# A nanobody against a DUF718 domain protein

A tryptophan stands out at this site on the DUF718 domain protein, the only aromatic residue in a patch of helices and loop rich in prolines and glutamates.

Target: MTTTSTPKREEQRLAQIIRVKPEHIAEYVRIHNPIPEPIERRIRECNIIDYSIFHDPQTNLLFASFKYIGSDYQRDMERMRSDPETLKWWKVTDAMQESLNVNSQGSTDTSNAWWTPCREVFRQA

Starting nanobody: QVQLQESGGGLVQPGGSLRLSCAASGFTSGIDIMGWFRQAPGKEREFVAASYTIIGITNYADSVKGRFTISTDNAKNTVYLQMNSLNSGDTAVYYCAATDRFVGRARRPESYNYWGQGTQVTVSS

A model of the two together, with the target as the first chain:
């Protein structure tokens, strides 16, 4: 029984923060408007949609928020980290950012997160 | 005055290789994307490959993926196209293109402000 036993995975909203270096703000904005096609494609392939990054000019924090619509987040993040074009992109964007985790080595560090995850405290649909 | 100078075209047997070069000069603000297009007689120009030159992200047409490799020398503002395993379908005039604006749509000819005069590649059968 049950081709119907596979409901759509409930959408998960994730949020993260990091600091952008002041001297790189203009270039950071320029290269995200819009991002390169291969990067956009990999993000979608890894089941990430509705992706926004906000910049607070008072603190230079970047706030990222996105929906994850896949069924295996860890596997999709491994697919992201294994993409050569994504690695080239992160090398550029990591150099523009300062992690709030002093022990992090960059976006590929699986032990010390480069972006700091934020706890969701409220959601209204 | 902005100029793009292609070189490296020629006559080659099926299964052979060629390496195209395109040198850019006259840009005052650096080059964000360099790419290659090709046009066979009676057909529209088609995308071959592009590089986001500073970050090294690459984009390939499906018909050349795995056979062609784009690379850049940013110090010389030069892009290369290594073409391996050539077949008769690769016969065309190959055009270098460039833009000094960061755009996410490197596959579209309309994204490019500057074009070279082209170099002939002929794969004899």

Everything said here about structures and binding comes from computational prediction, with nothing measured. Numbering is sequential along each chain, without an antibody scheme.

That tryptophan is the target's W89, and the binder meets it with I55 and I57 of CDR2. CDR3 runs along the target's I31, P36, E37 and E40, while D32 of CDR1 pairs with target R30. Each mutant is made from the baseline, the best design so far.

## Y52L + I57L

Predicted affinity decreases sharply. In the baseline, binder Y52 rests on target P36, and I57 nestles among the target's P36, P38, I39 and W89. The mutant cannot be placed reliably. Leucine is hydrophobic too, so shape probably matters at one or both positions. Neither mutation is kept.

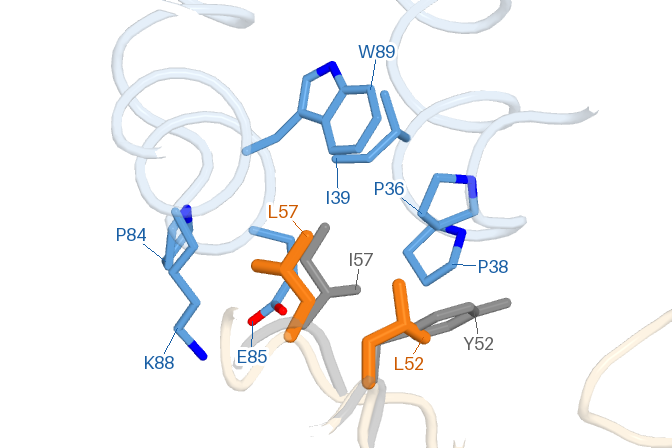
Y52L + I57L overlaid on the baseline pose, with old side chains gray, new ones orange, and target residues including P36 and W89 blue. In every panel, a dashed line is a polar contact in that particular model; the text counts only contacts that most of the models share.

## I55M + R105H + R107P

This mutant is predicted to bind much worse. Binder I55 normally covers target W89 and V92, both arginines lie against target E37, and R105 forms a salt bridge with target E40. No dependable pose emerges. Lost charge or a proline-constrained loop could be responsible, as could the methionine, and the baseline stands.

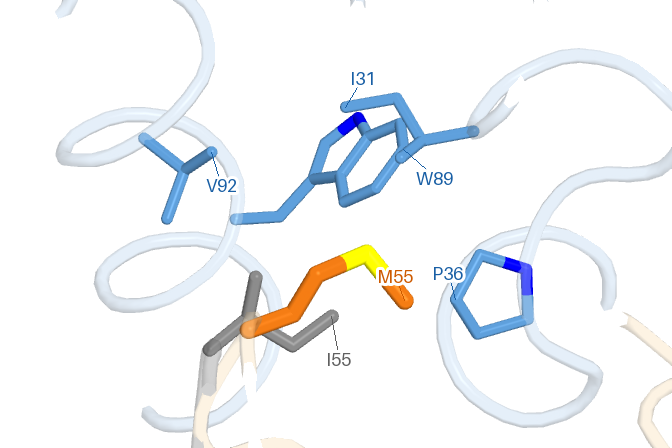
I55M superposed on the baseline pose beside target W89 and V92.

## G56A + F102M + G104A

Predicted affinity increases, making this the new baseline. Binder A56 keeps the backbone hydrogen bond to target K88. M102 holds target I31 and P36 but gives up R30, and A104 trades a backbone bond with target E37 for contact with P34.

Nearby, binder Y52 gains target P38 and a hydrogen bond to the E37 backbone, I55 shifts from target V92 to I31, and R105 stops leaning on target E37. A closer fit around the prolines may explain the gain, though no mutation is isolated.

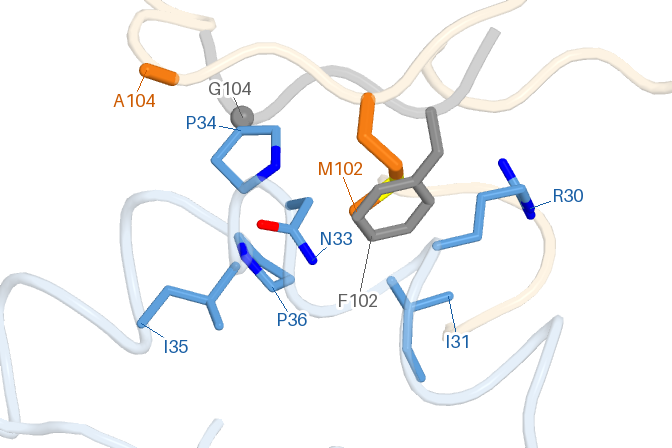
F102M + G104A beside target R30, I31, P34 and P36.

## A56G + M102F + A104G + R107D

By the model, this mutant is far less likely to bind, and it is dropped. The reversions restore their original contacts: G56 with target K88, F102 with target R30, I31 and P36, and G104 with target E37. Baseline R107 makes a salt bridge and a backbone hydrogen bond to E37, whereas D107 finds no steady partner, and binder A106 also loses its bond to E37.

This is simply the starting sequence plus R107D, so the size of the drop suggests that an acid is unwelcome near the target's glutamates.

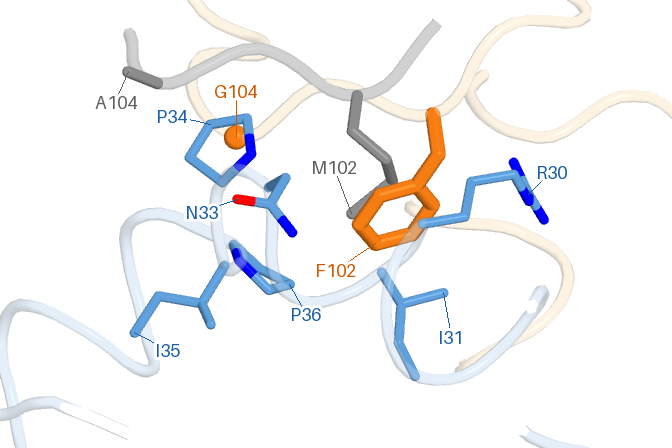
M102F + A104G near target R30, I31, P34 and P36.

## Y52F + A106N

Here predicted affinity falls steeply, and the baseline is unchanged. Lacking the hydroxyl, F52 still touches target P36 but loses P38 and the hydrogen bond to the E37 backbone. N106 loses alanine's backbone bond to target E37, and binder R107 stops resting against that residue. The fit around E37 seems to loosen, through either mutation or both.

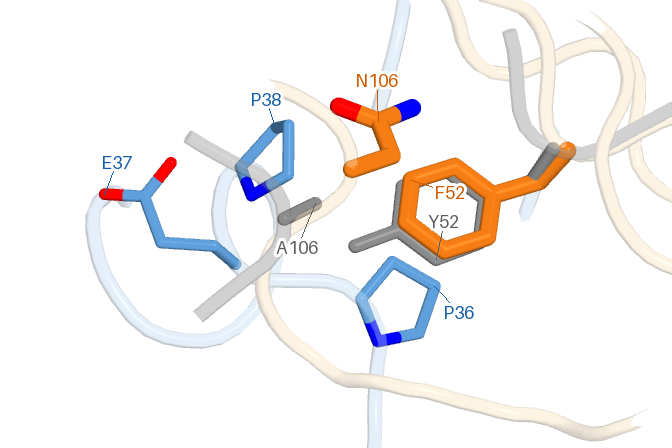
Y52F + A106N with target P36, E37 and P38.

## D32A + N59Y + M102I

Much worse binding is predicted, so these are discarded. Alanine cannot replace the salt bridge from binder D32 to target R30. Tyrosine adds bulk where N59 meets target E37 and P38, and isoleucine adds a branch where M102 lies on target I31 and P36. Without a trustworthy pose, all three remain suspects.

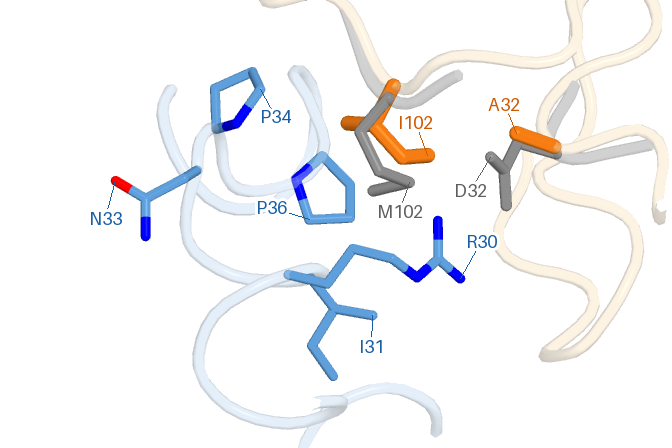
D32A + M102I laid over the baseline pose near target R30, I31 and P36.

## N59T + R107I

This pair is predicted to bind better and joins the baseline. T59 loses asparagine's hydrogen bond to target E37 and only grazes P38. I107 makes no lasting contact, giving up arginine's bonds to E37 but also removing a positive charge from beside target R41. Binder A104 gains a backbone-to-backbone bond with E37, while Y52 loses target E37 and P38, and I55 loses target I31.

Less repulsion and the new backbone bond may help, but with so many losses the contacts do not fully explain the result.

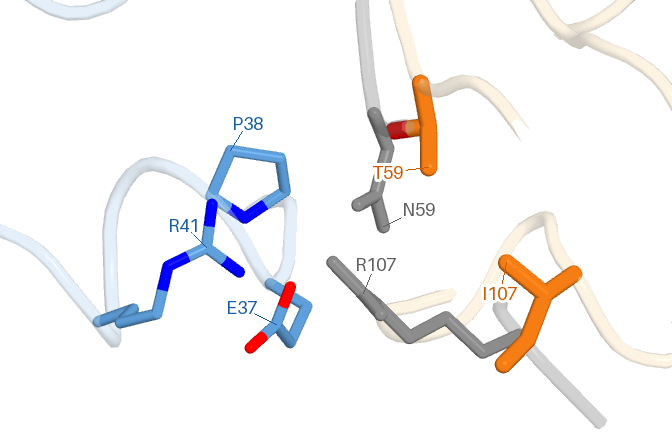
N59T + R107I near target E37, P38 and R41.

## T58D + T59Y

Predicted affinity decreases greatly, and both threonines stay. The backbone of binder T58 bonds to target E85, and T59 just brushes target P38. The mutant's placement is uncertain. Aspartate could repel E85, or tyrosine, present in an earlier losing mutant too, could be too large.

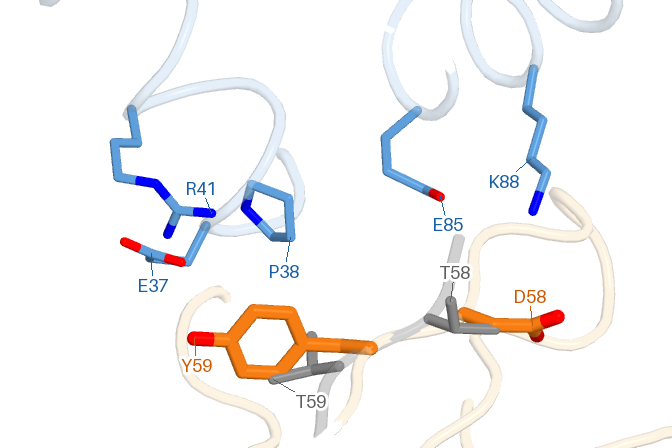
T58D + T59Y with target P38, E85 and K88.

## I54L + R105G

The model makes binding far less likely, leaving the baseline as it is. Binder I54 has no stable target contact, while R105 now lies against target E37. No convincing complex forms. Glycine removes a positive side chain and loosens CDR3, a plausible cause, although I54L cannot be excluded.

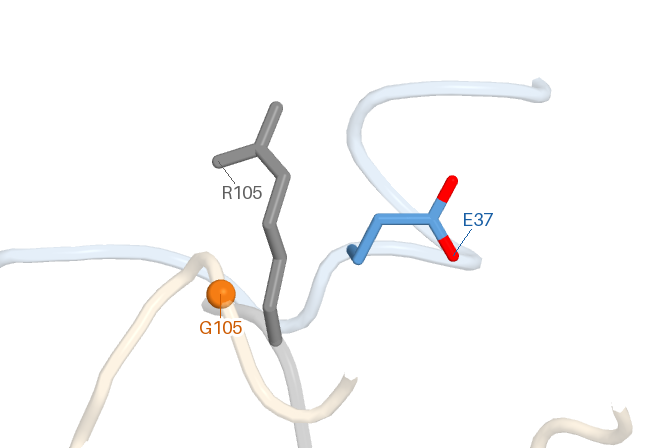
R105G beside target E37.

## I54M + I55L + A56Q + A104R

Predicted affinity increases, and all four are carried forward. R104 retains alanine's contact with target P34 and its backbone bond with E37, then extends along the target's E37 and E40 to form a salt bridge with E40. Arginine suits this surface, offering an aliphatic stem and a positive tip.

In CDR2, L55 adds target V92 to the existing W89 contact, the formerly idle position 54 just reaches V92, and Q56 preserves the backbone bond to target K88. Both the salt bridge and the fuller hydrophobic cover may contribute.

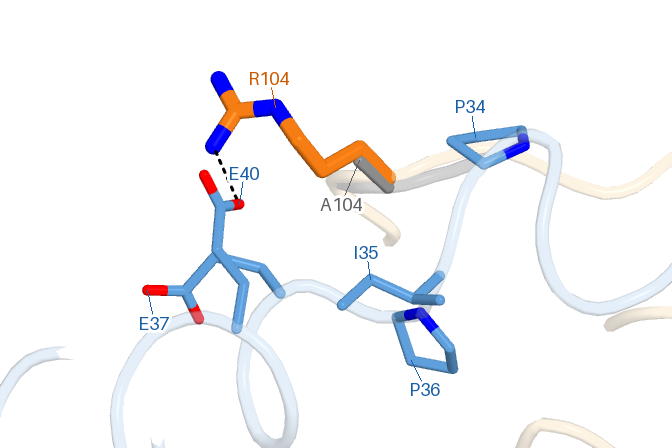
A104R alongside target P34, E37 and E40.

## D32E + L55R + T58Q + R104L

This combination is predicted to bind far worse and is set aside. It has no reliable pose, but leucine cannot keep R104's salt bridge to target E40, and L55R brings charge to the target's nonpolar W89 and V92. D32E lengthens the acid facing target R30, and T58Q alters a residue whose backbone holds target E85. Their effects cannot be separated.

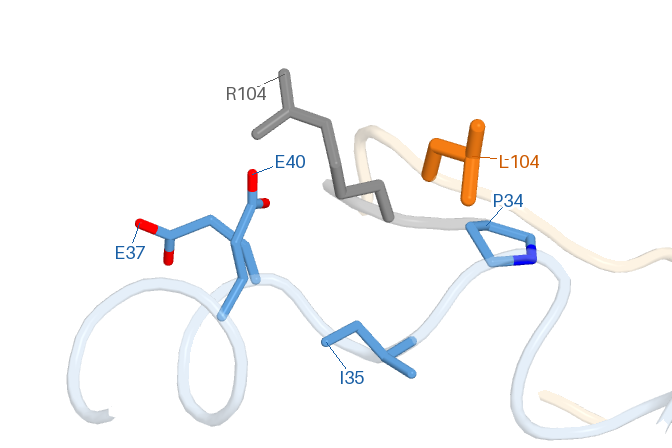
R104L overlaid on the baseline pose beside target P34, E37 and E40.

## Q56F + I57D + R104Y

A large decrease in predicted affinity rules these out. Binder Q56 holds target K88 through its backbone, so its side chain may matter less. Aspartate would put a charge in I57's hydrophobic niche by target W89, and tyrosine cannot reproduce R104's ion pair with target E40. These are inferences, since the mutant's pose is unresolved.

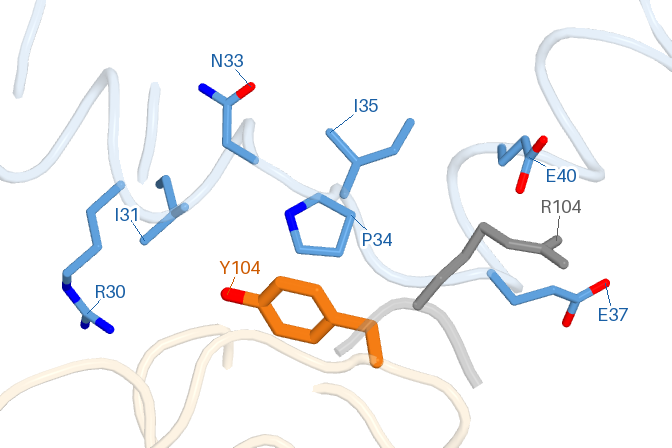
R104Y placed on the baseline pose near target P34, E37 and E40.

## I57L + R104Y

Binding is predicted to be much worse, so the baseline holds. L57 keeps target P36 and I39 but exchanges P38 and W89 for E85 and K88. Y104 touches only target P34, losing the backbone bond with E37 and the salt bridge with E40. Either loss could matter, and even an isomer of isoleucine appears to sit differently here.

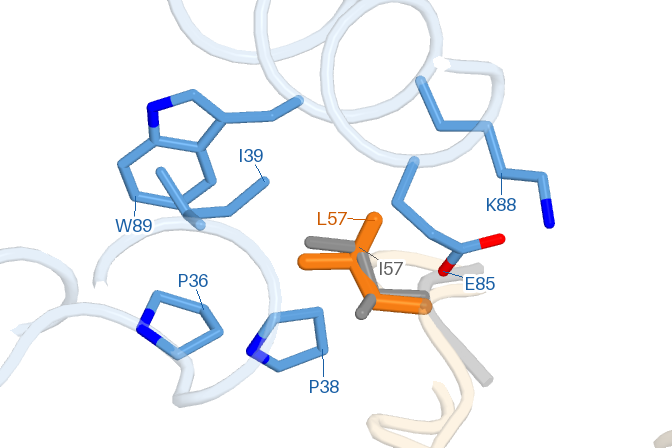
I57L among target P36, P38, I39, E85, K88 and W89.

## D32Y + I57H + M102V

Predicted affinity drops heavily, and nothing is retained. Tyrosine removes the acid paired with target R30, histidine brings a polar ring into I57's niche, and valine shortens M102, which by now touches target R30 as well as I31 and P36. With no credible pose, any of these could be the cause.

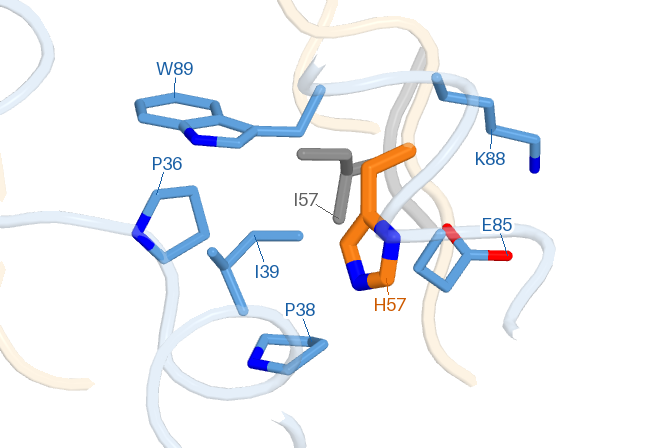
I57H superposed on the baseline pose among target P36, P38, I39 and W89.

## Y52Q + M54L + I57R

The mutant is far less likely to bind, by the model, and is discarded without a settled pose. Binder M54 only skims target V92, whereas Y52 and I57 both press on target P36. Replacing that pair with polar and charged side chains seems the likelier problem.

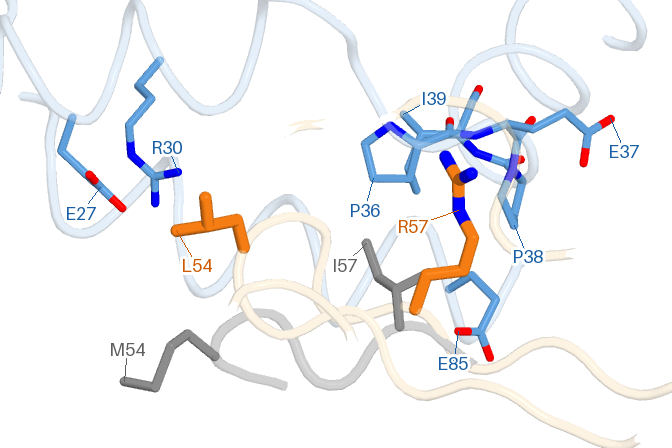
M54L + I57R laid over the baseline pose with target R30, P36, P38 and I39.

## D32G + L55M + I57T + R105I

The computed affinity decreases markedly, so the baseline remains. Glycine cannot pair with target R30, and threonine is smaller and more polar than I57. The other mutations alter L55, on target W89 and V92, and R105, on target E37. The new contacts are uncertain, and several losses may add up.

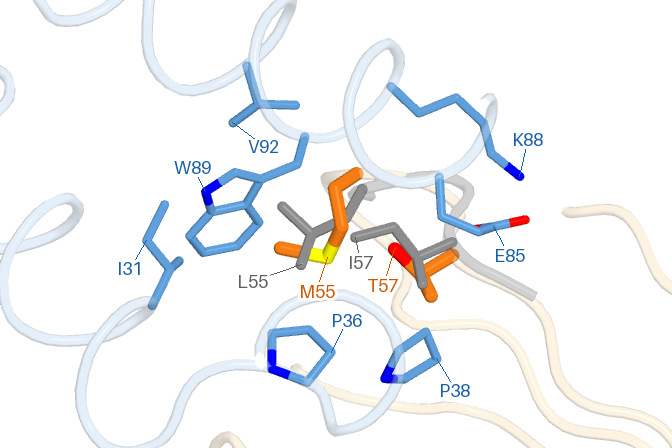
L55M + I57T near target P36, P38, W89 and V92.

## D32S + Y52K + V103M

These mutations are predicted to make binding much worse and are not adopted. Serine removes the charge facing target R30, lysine replaces the ring on target P36, and methionine enlarges V103, which lightly touches target P34 and P36. No well-defined pose is available to show which matters most.

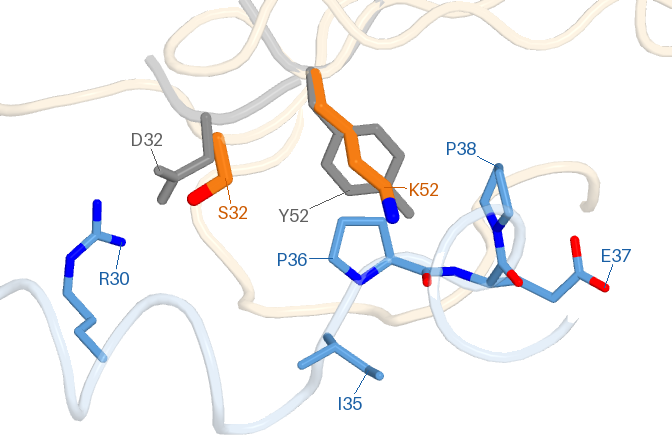
D32S + Y52K overlaid on the baseline pose near target R30 and P36.

## The resulting design

The best design carries I54M + I55L + G56Q + N59T + F102M + G104R + R107I. It is predicted to bind far better than the start, with a confidently modelled interface.

Final nanobody: QVQLQESGGGLVQPGGSLRLSCAASGFTSGIDIMGWFRQAPGKEREFVAASYTMLQITTYADSVKGRFTISTDNAKNTVYLQMNSLNSGDTAVYYCAATDRMVRRAIRPESYNYWGQGTQVTVSS

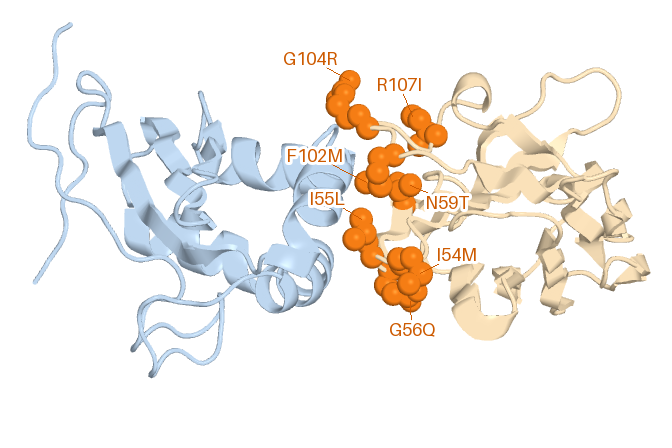
The final complex, with the target pale blue, the binder pale orange, and side chains that differ from the start as orange spheres.

## What this target wants

The predictions favor a closely fitted hydrophobic center: isoleucine at binder position 57 among target P36, P38, I39 and W89, tyrosine at 52 on P36, leucine at 55 over W89 and V92, and methionine at 102 against R30, I31 and P36.

Around it they favor complementary charges, with aspartate at binder position 32 for target R30 and arginines at 104 and 105 for target E40 and E37. Binder positions 56, 58 and 104 supply backbone hydrogen bonds to target K88, E85 and E37, respectively, and 56 keeps its bond as glycine, alanine or glutamine. A small residue at 59 and a neutral one at 107 are favored together.

The predictions argue against reshaping binder I57 or making it polar, replacing D32, Y52 or R105, putting tyrosine at 59 or 104, and adding acids at 58 or 107. Because every mutant combines several mutations, these preferences are inferences about individual positions.